User: The target is ERCC4 domain-containing protein EP364R.

Target sequence: MVIQIDTREKAKAIRSIEAEFEKQNIQHFSSKLYVGDYMSLDNPRLCIDRKQNLNELCSNVSSVPQKGKDGRIRRDKEGKVMTDLARFSAELDRAQKNGIKIIILCEHGKGMRTLDDVKNWNNPRLRTSPLAMSGKRLHQILLTLSKTYNFDIVFCDKRNTGKEIIRILGGNTSE

Starting binder: DILIVRLKSDNFEELKEQMIEIAGIVFSKKYKKIKVDFSFLSEKNKKMFKYYIFQNGFPELEEI

Computed backbone of the complex, before any changes:
Amino acid sequence: MVIQIDTREKAKAIRSIEAEFEKQNIQHFSSKLYVGDYMSLDNPRLCIDRKQNLNELCSNVSSVPQKGKDGRIRRDKEGKVMTDLARFSAELDRAQKNGIKIIILCEHGKGMRTLDDVKNWNNPRLRTSPLAMSGKRLHQILLTLSKTYNFDIVFCDKRNTGKEIIRILGGNTSE
Amino acid sequence: DILIVRLKSDNFEELKEQMIEIAGIVFSKKYKKIKVDFSFLSEKNKKMFKYYIFQNGFPELEEI
Repeated sequence: MVIQIDTREKAKAIRSIEAEFEKQNIQHFSSKLYVGDYMSLDNPRLCIDRKQNLNELCSNVSSVPQKGKDGRIRRDKEGKVMTDLARFSAELDRAQKNGIKIIILCEHGKGMRTLDDVKNWNNPRLRTSPLAMSGKRLHQILLTLSKTYNFDIVFCDKRNTGKEIIRILGGNTSE
Repeated sequence: DILIVRLKSDNFEELKEQMIEIAGIVFSKKYKKIKVDFSFLSEKNKKMFKYYIFQNGFPELEEI
């Protein structure tokens, strides 16, 4: 198995993932991926999109208008307000329209196993930020997005991310 | 600039090696278009290679 890693996955951030690839003798190289962060050359129809924690997912689904360095609201070529949700949805849409299956791999170390478990997540940011996204709200948004764009979500402890990437990308070729 | 790729074998291991080579070329130099000769490939391997081309972000694919 040869794994292509997107260039936006910086070496410092994924050092433990690459160490696991080396340990298991998994050949890998860094080159741009149009969709996702990790892809096996054995199955280019499947990719992994890595999320460092549940709060990264909260950011990805945020409807808060993006602002440029000048403090002005950013707009796309059609004049529509840019949000992280719009950017995330566009990636999901590109994958679906081109037959690419996305597995979101969320690094969460508290025994979370499925999307349904997200609704019971007590976001610790709610202690200091009452507008922080609740687990119930995040679950509702992710459920809607997963039905619309047909992706799956998998959770793992951060210590096991490299192992999970190998399992997901290698195991699906046997099915 | 146009990248021309001639796939001369339907052997999947050889095709993976060409995928790695193409990724390196695209990384080092920008191309507007890719032209690919799929005439030796099975439909299965042709579809797989097209997904790979898509993932490398080529805006235009032309079959030779």

All structures and outcomes here are computed, so better and poorer refer to predictions, not measured affinities.

What happens with tyrosine in place of the binder's Phe12 and leucine in place of Met19?

Advisor: The variant is a poorer predicted binder. In the starting helix 1, Phe12 rests against target Asp42 and Met19 grazes target Leu41. The variant cannot be placed reliably, so the cause is unclear.

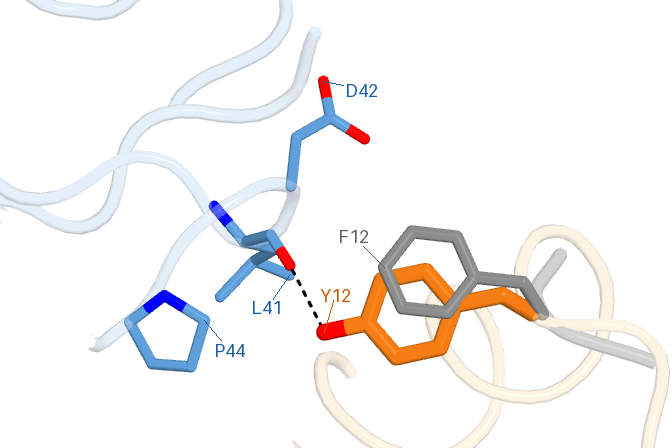
Tyrosine in place of Phe12 near target Leu41, Asp42 and Pro44, with the old side chain gray, the new orange and target residues blue. Throughout, dashed lines are the polar contacts of just the one model drawn; the discussion ignores those that don't recur across predictions.

User: And tryptophan in place of Phe27?

Advisor: It is expected to hurt. This helix 1 position trades target Thr7 for Tyr34, the binder shifts, and its Lys16 loses a salt bridge to target Asp42. The larger ring may not fit the original arrangement.

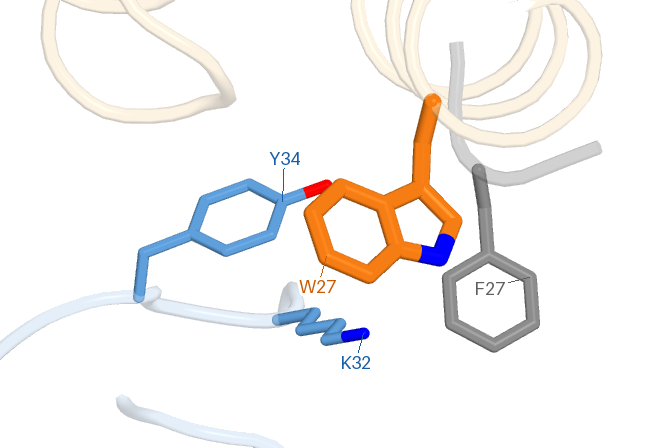
Tryptophan in place of Phe27 near target Lys32 and Tyr34, with the old binder overlaid on the new pose.

User: What about glycine in place of Asn56?

Advisor: A large predicted loss. Asn56, in helix 2, only brushes target Gln4, Ser31 and Lys32, yet the variant has no dependable placement. Glycine's flexibility may weaken the helix.

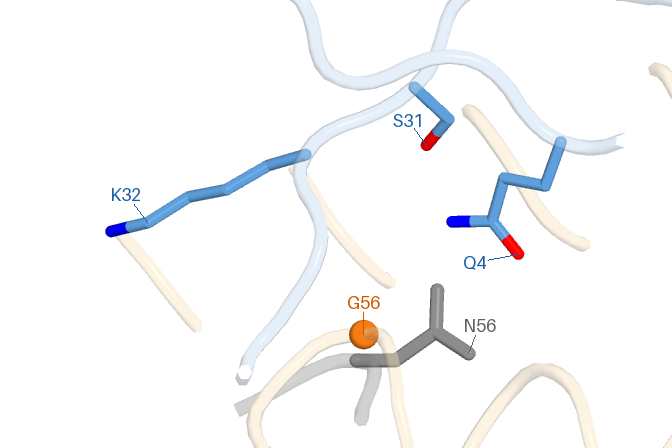
Glycine in place of Asn56, near target Gln4, Ser31 and Lys32.

User: Alanine in place of Ser28, with glutamate in place of Gln55?

Advisor: The pair is predicted to diminish binding sharply. Ser28 has no lasting target contact, but Gln55, in helix 2, lies against target Leu33, Val35 and Met39 and hydrogen-bonds to the Tyr34 and Val35 backbone. Burying a charge there could be costly, though the new pose is uncertain and neither mutation is isolated.

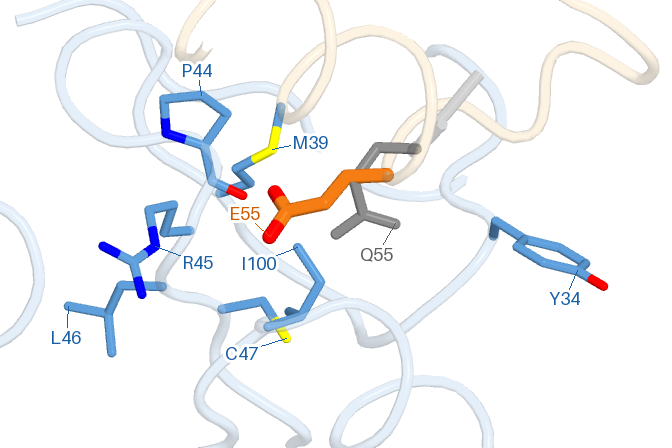
Glutamate in place of Gln55, overlaid on the earlier pose near target Tyr34, Met39 and Ile100.

User: How does lysine in place of Phe27 fare?

Advisor: It is predicted to boost binding, and this variant becomes the current lead. Where phenylalanine met target Thr7, lysine lies along Ser31 and hydrogen-bonds to the Ser30 backbone. A flexible donor probably suits this polar stretch of strand better than a ring.

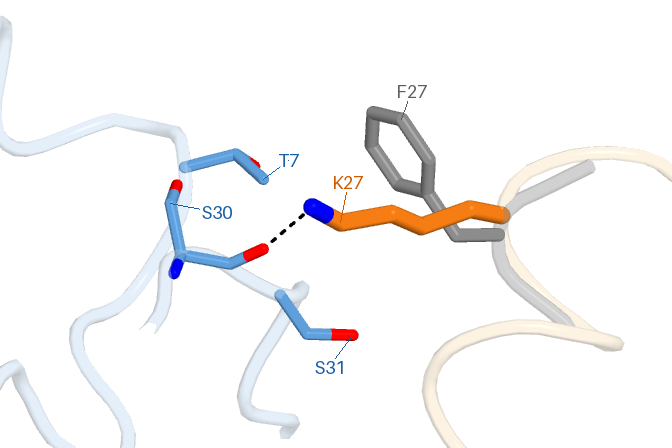
Lysine in place of Phe27, with target Thr7, Ser30 and Ser31.

User: On that lead, arginine in place of Phe54 and isoleucine in place of Gln55?

Advisor: That makes a much poorer predicted binder. Arginine exchanges the ring's packing on target Tyr34, Val35, Asn98 and Ile100 for a hydrogen bond to Asn98. Isoleucine keeps the backbone pairing with target Tyr34, but its side chain cannot hydrogen-bond. Either change could contribute.

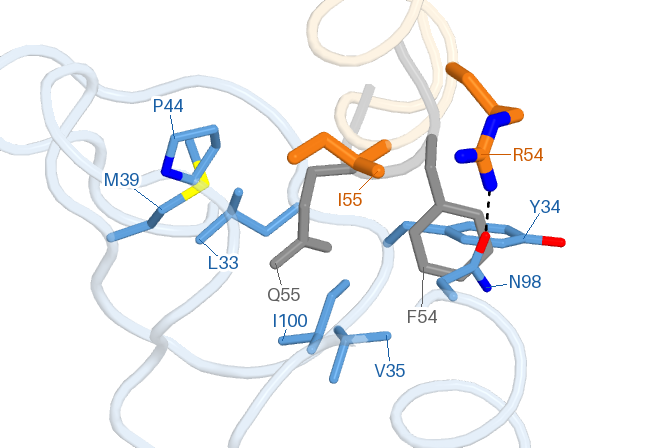
Arginine in place of Phe54 and isoleucine in place of Gln55, near target Tyr34, Met39 and Asn98.

User: Threonine in place of Ile20, plus tryptophan in place of Tyr51?

Advisor: Together they are expected to hurt badly. In the lead, Ile20 covers target Phe29 and Leu41, while Tyr51 meets target Pro44, Arg45, Gly99 and Ile100. Lost hydrophobic cover or added bulk might be responsible, but no trustworthy pose emerges.

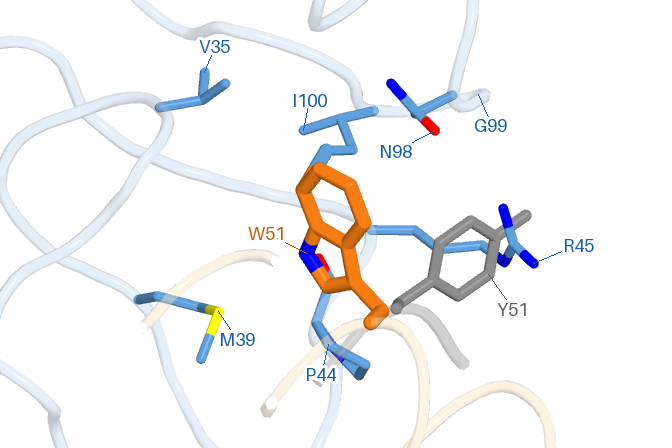
Tryptophan in place of Tyr51, near target Pro44, Arg45 and Ile100.

User: What does threonine in place of Phe12 do?

Advisor: Predicted binding is about unchanged, so the lead stands. Contact with target Asp42 disappears at this position while others rearrange, suggesting the ring is dispensable.

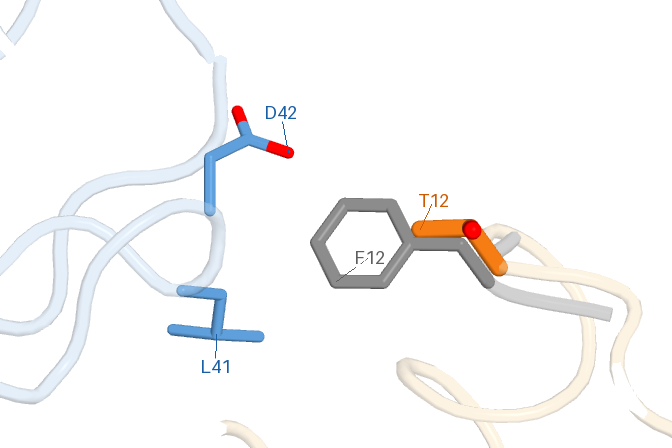
Threonine in place of Phe12, near target Leu41 and Asp42.

User: And a round with arginine in place of Met48 and glutamate in place of Tyr51?

Advisor: A predicted loss. Glutamate forms a salt bridge with target Arg45 but gives up Gly99 and Ile100, and arginine hardly reaches target Pro44, where methionine sat. The new charge pair apparently cannot offset the other changes.

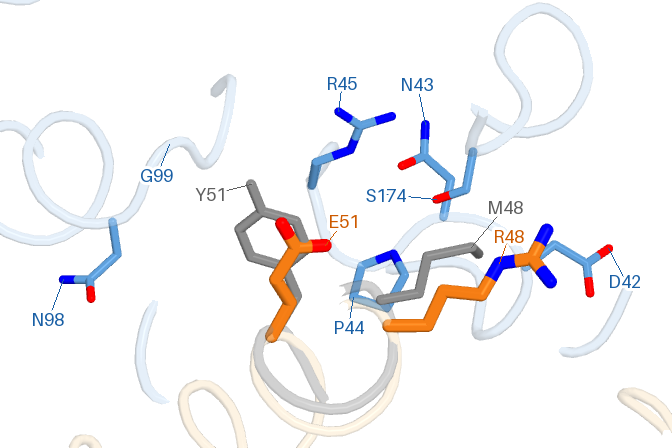
Arginine in place of Met48 and glutamate in place of Tyr51, near target Pro44 and Arg45.

User: What about isoleucine in place of Gln55 alone?

Advisor: It is predicted to diminish binding greatly. The binder shifts, isoleucine moves to target Asn98 and Ile100, and binder Asn56 takes over the pairing with target Tyr34. A branched, nonpolar side chain seems ill suited to glutamine's niche, even with Phe54 intact.

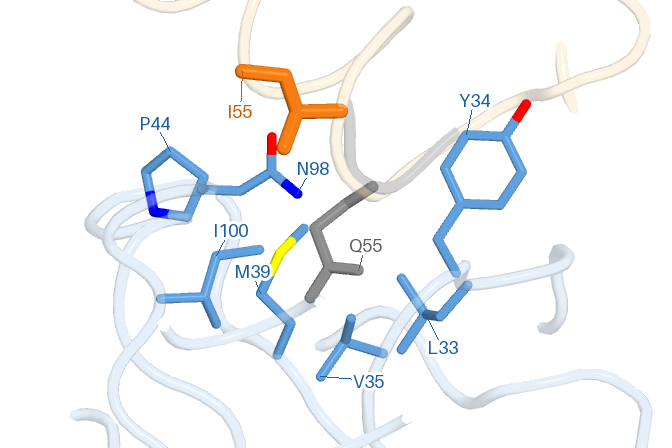
Isoleucine in place of Gln55, with target Tyr34, Asn98 and Ile100.

User: Tryptophan in place of Tyr52?

Advisor: This is a better predicted binder and becomes the current lead, retaining Lys27. Tyrosine, in helix 2, lay against target Met39, Leu41 and Pro44. Tryptophan keeps Pro44 and hydrogen-bonds to target Gln4, which may account for the gain.

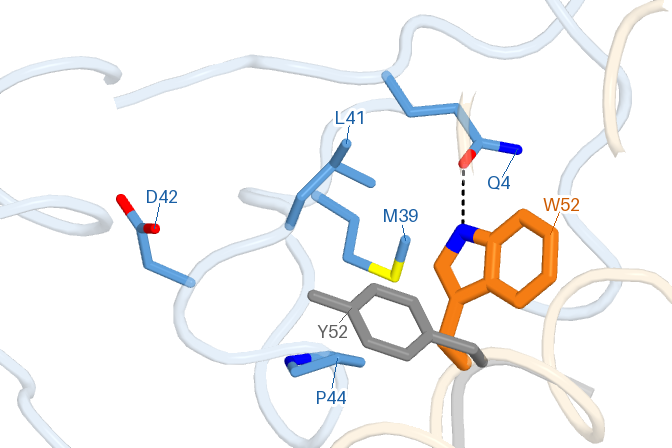
Tryptophan in place of Tyr52, with target Gln4, Met39, Leu41 and Pro44.

User: Then arginine in place of Phe12, with leucine in place of Trp52?

Advisor: The pair is expected to help, and both mutations join the current lead. Arginine turns simple contact with target Asp42 into a salt bridge. Leucine drops the bond to target Gln4 but nestles against Leu41 and Pro44. Charge pairing and hydrophobic fit are both plausible, and this round cannot separate them.

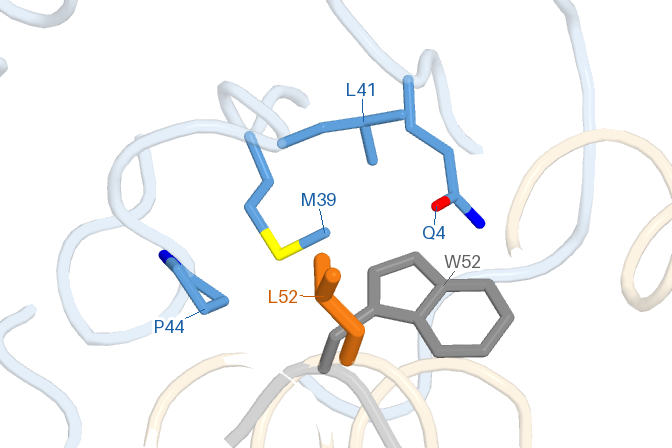
Leucine in place of Trp52, with target Gln4, Leu41 and Pro44.

User: How about tyrosine in place of Gln55?

Advisor: The prediction is essentially level, and Gln55 stays. Tyrosine preserves the packing and the backbone pairing with target Tyr34, reaches Cys47, and hydrogen-bonds to the backbone of Pro44 instead of Val35. The site apparently accepts a ring with a polar tip.

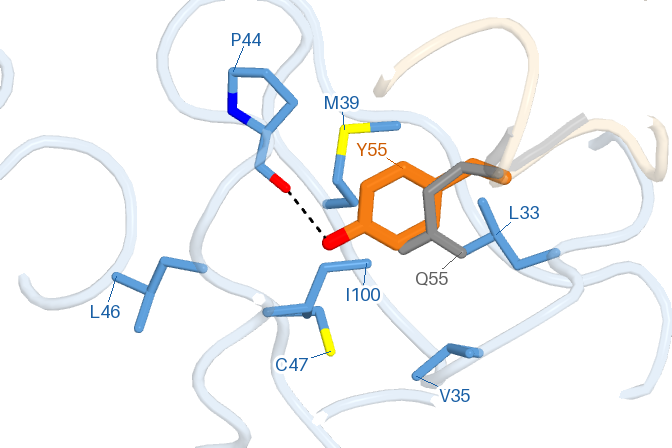
Tyrosine in place of Gln55, with target Val35, Pro44 and Cys47.

User: Arginine in place of Ala23?

Advisor: The predicted loss is large. Alanine, in helix 1, sits against target Phe29. Arginine instead hydrogen-bonds to target Ser31, and binder Lys27 loses its bond to target Ser30. A long side chain probably crowds this close approach.

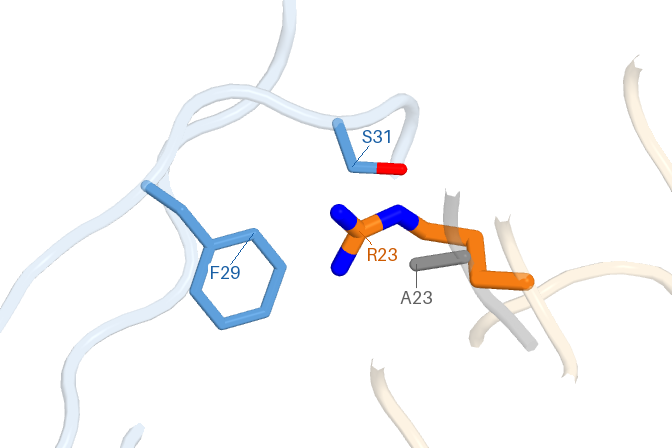
Arginine in place of Ala23, with target Phe29 and Ser31.

User: What follows from glycine in place of Tyr51?

Advisor: Little predicted change, and the lead keeps tyrosine. Packing on target Pro44, Arg45 and Ile100 and a hydrogen bond to Arg45 dwindle to a faint touch on Pro44, while binder Leu52 gains target Met39. Tyr51 seems less important than its contacts suggest.

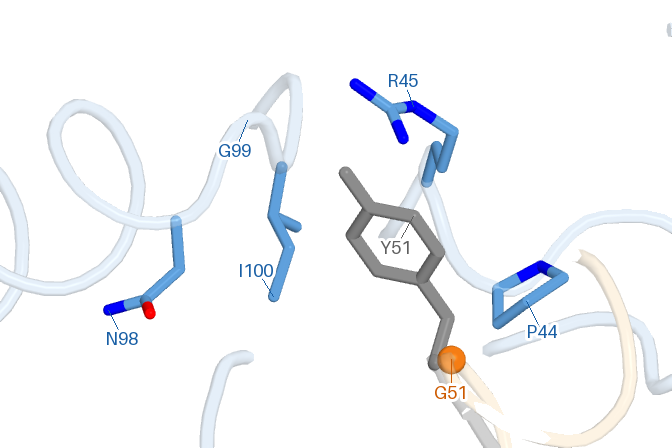
Glycine in place of Tyr51, near target Pro44, Arg45 and Ile100.

User: Aspartate in place of Phe54?

Advisor: That is expected to hurt. The ring spans target Tyr34, Asn98 and Ile100, whereas aspartate only skims Tyr34. A short, charged group likely covers this largely hydrophobic patch poorly.

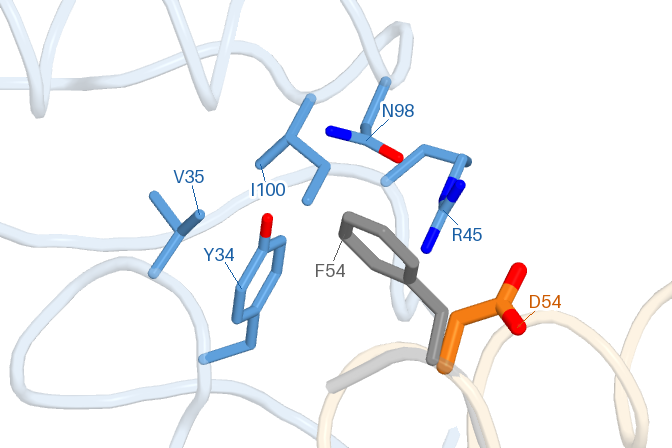
Aspartate in place of Phe54, near target Tyr34, Asn98 and Ile100.

User: Glutamine in place of Tyr51, and tryptophan in place of Gln55?

Advisor: The result is a far poorer predicted binder. Glutamine retains only target Pro44, while tryptophan makes the same contacts as the tolerated Tyr55. Since removing Tyr51's ring was also tolerated, the contacts do not explain this loss.

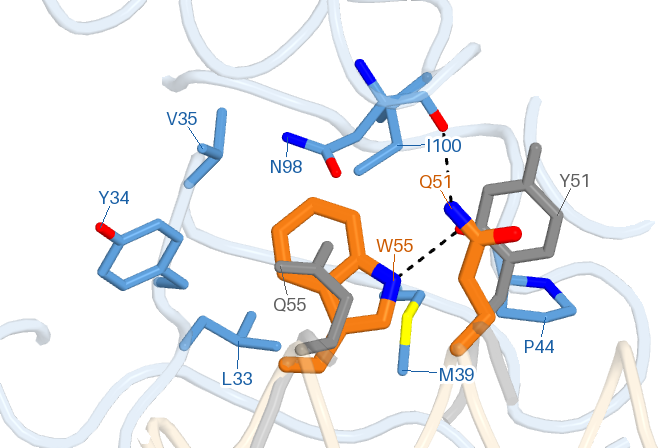
Glutamine in place of Tyr51 and tryptophan in place of Gln55, near target Tyr34, Met39 and Pro44.

User: Glutamine in place of Met48, with lysine in place of Tyr51?

Advisor: They are predicted to diminish binding steeply. Both still touch target Pro44. Glutamine adds hydrogen bonds to the target backbone at Leu41 and Asp42, while lysine bonds to it at Asn98 and loses Ile100. These bonds may not repay the cost of stripping water from polar groups.

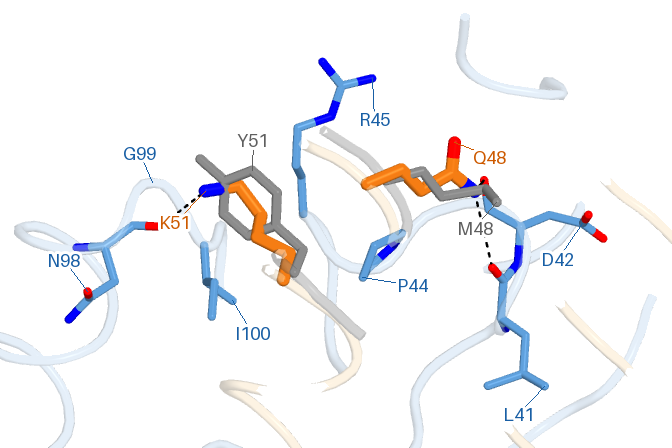
Glutamine in place of Met48 and lysine in place of Tyr51, near target Leu41, Asp42, Pro44 and Asn98.

User: Which design ranks highest overall?

Advisor: The one carrying Arg12, Lys27 and Leu52, a far better predicted binder than the start, with a confidently modelled interface.

Its sequence: DILIVRLKSDNREELKEQMIEIAGIVKSKKYKKIKVDFSFLSEKNKKMFKYLIFQNGFPELEEI

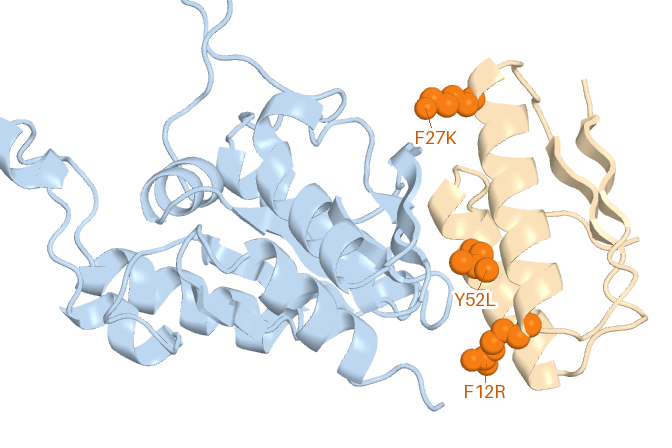
The final complex, with the target pale blue, the binder pale orange and side chains that differ from the start as orange spheres.

User: What does this target want from a binder?

Advisor: The predictions favor a hydrophobic center with polar partners at its edges. On helix 1, Ile20 and a small Ala23 cover target Phe29, positive Arg12 and Lys16 pair with target Asp42, and Lys27 donates a hydrogen bond to target Ser30. On helix 2, nonpolar Met48 and Leu52 meet target Pro44, and aromatic Phe54 covers target Tyr34 and Ile100. Arg12 and Leu52 are supported only as a pair. Position 55 favors glutamine or tyrosine, which both pack and hydrogen-bond to the target backbone.

The predictions disfavor arginine at 23, tryptophan at 27, aspartate at 54, isoleucine at 55 and glycine at 56. Position 51 can spare its ring, but polar or charged replacements at 48 and 51 together are expected to hurt, even when they add hydrogen bonds or a salt bridge.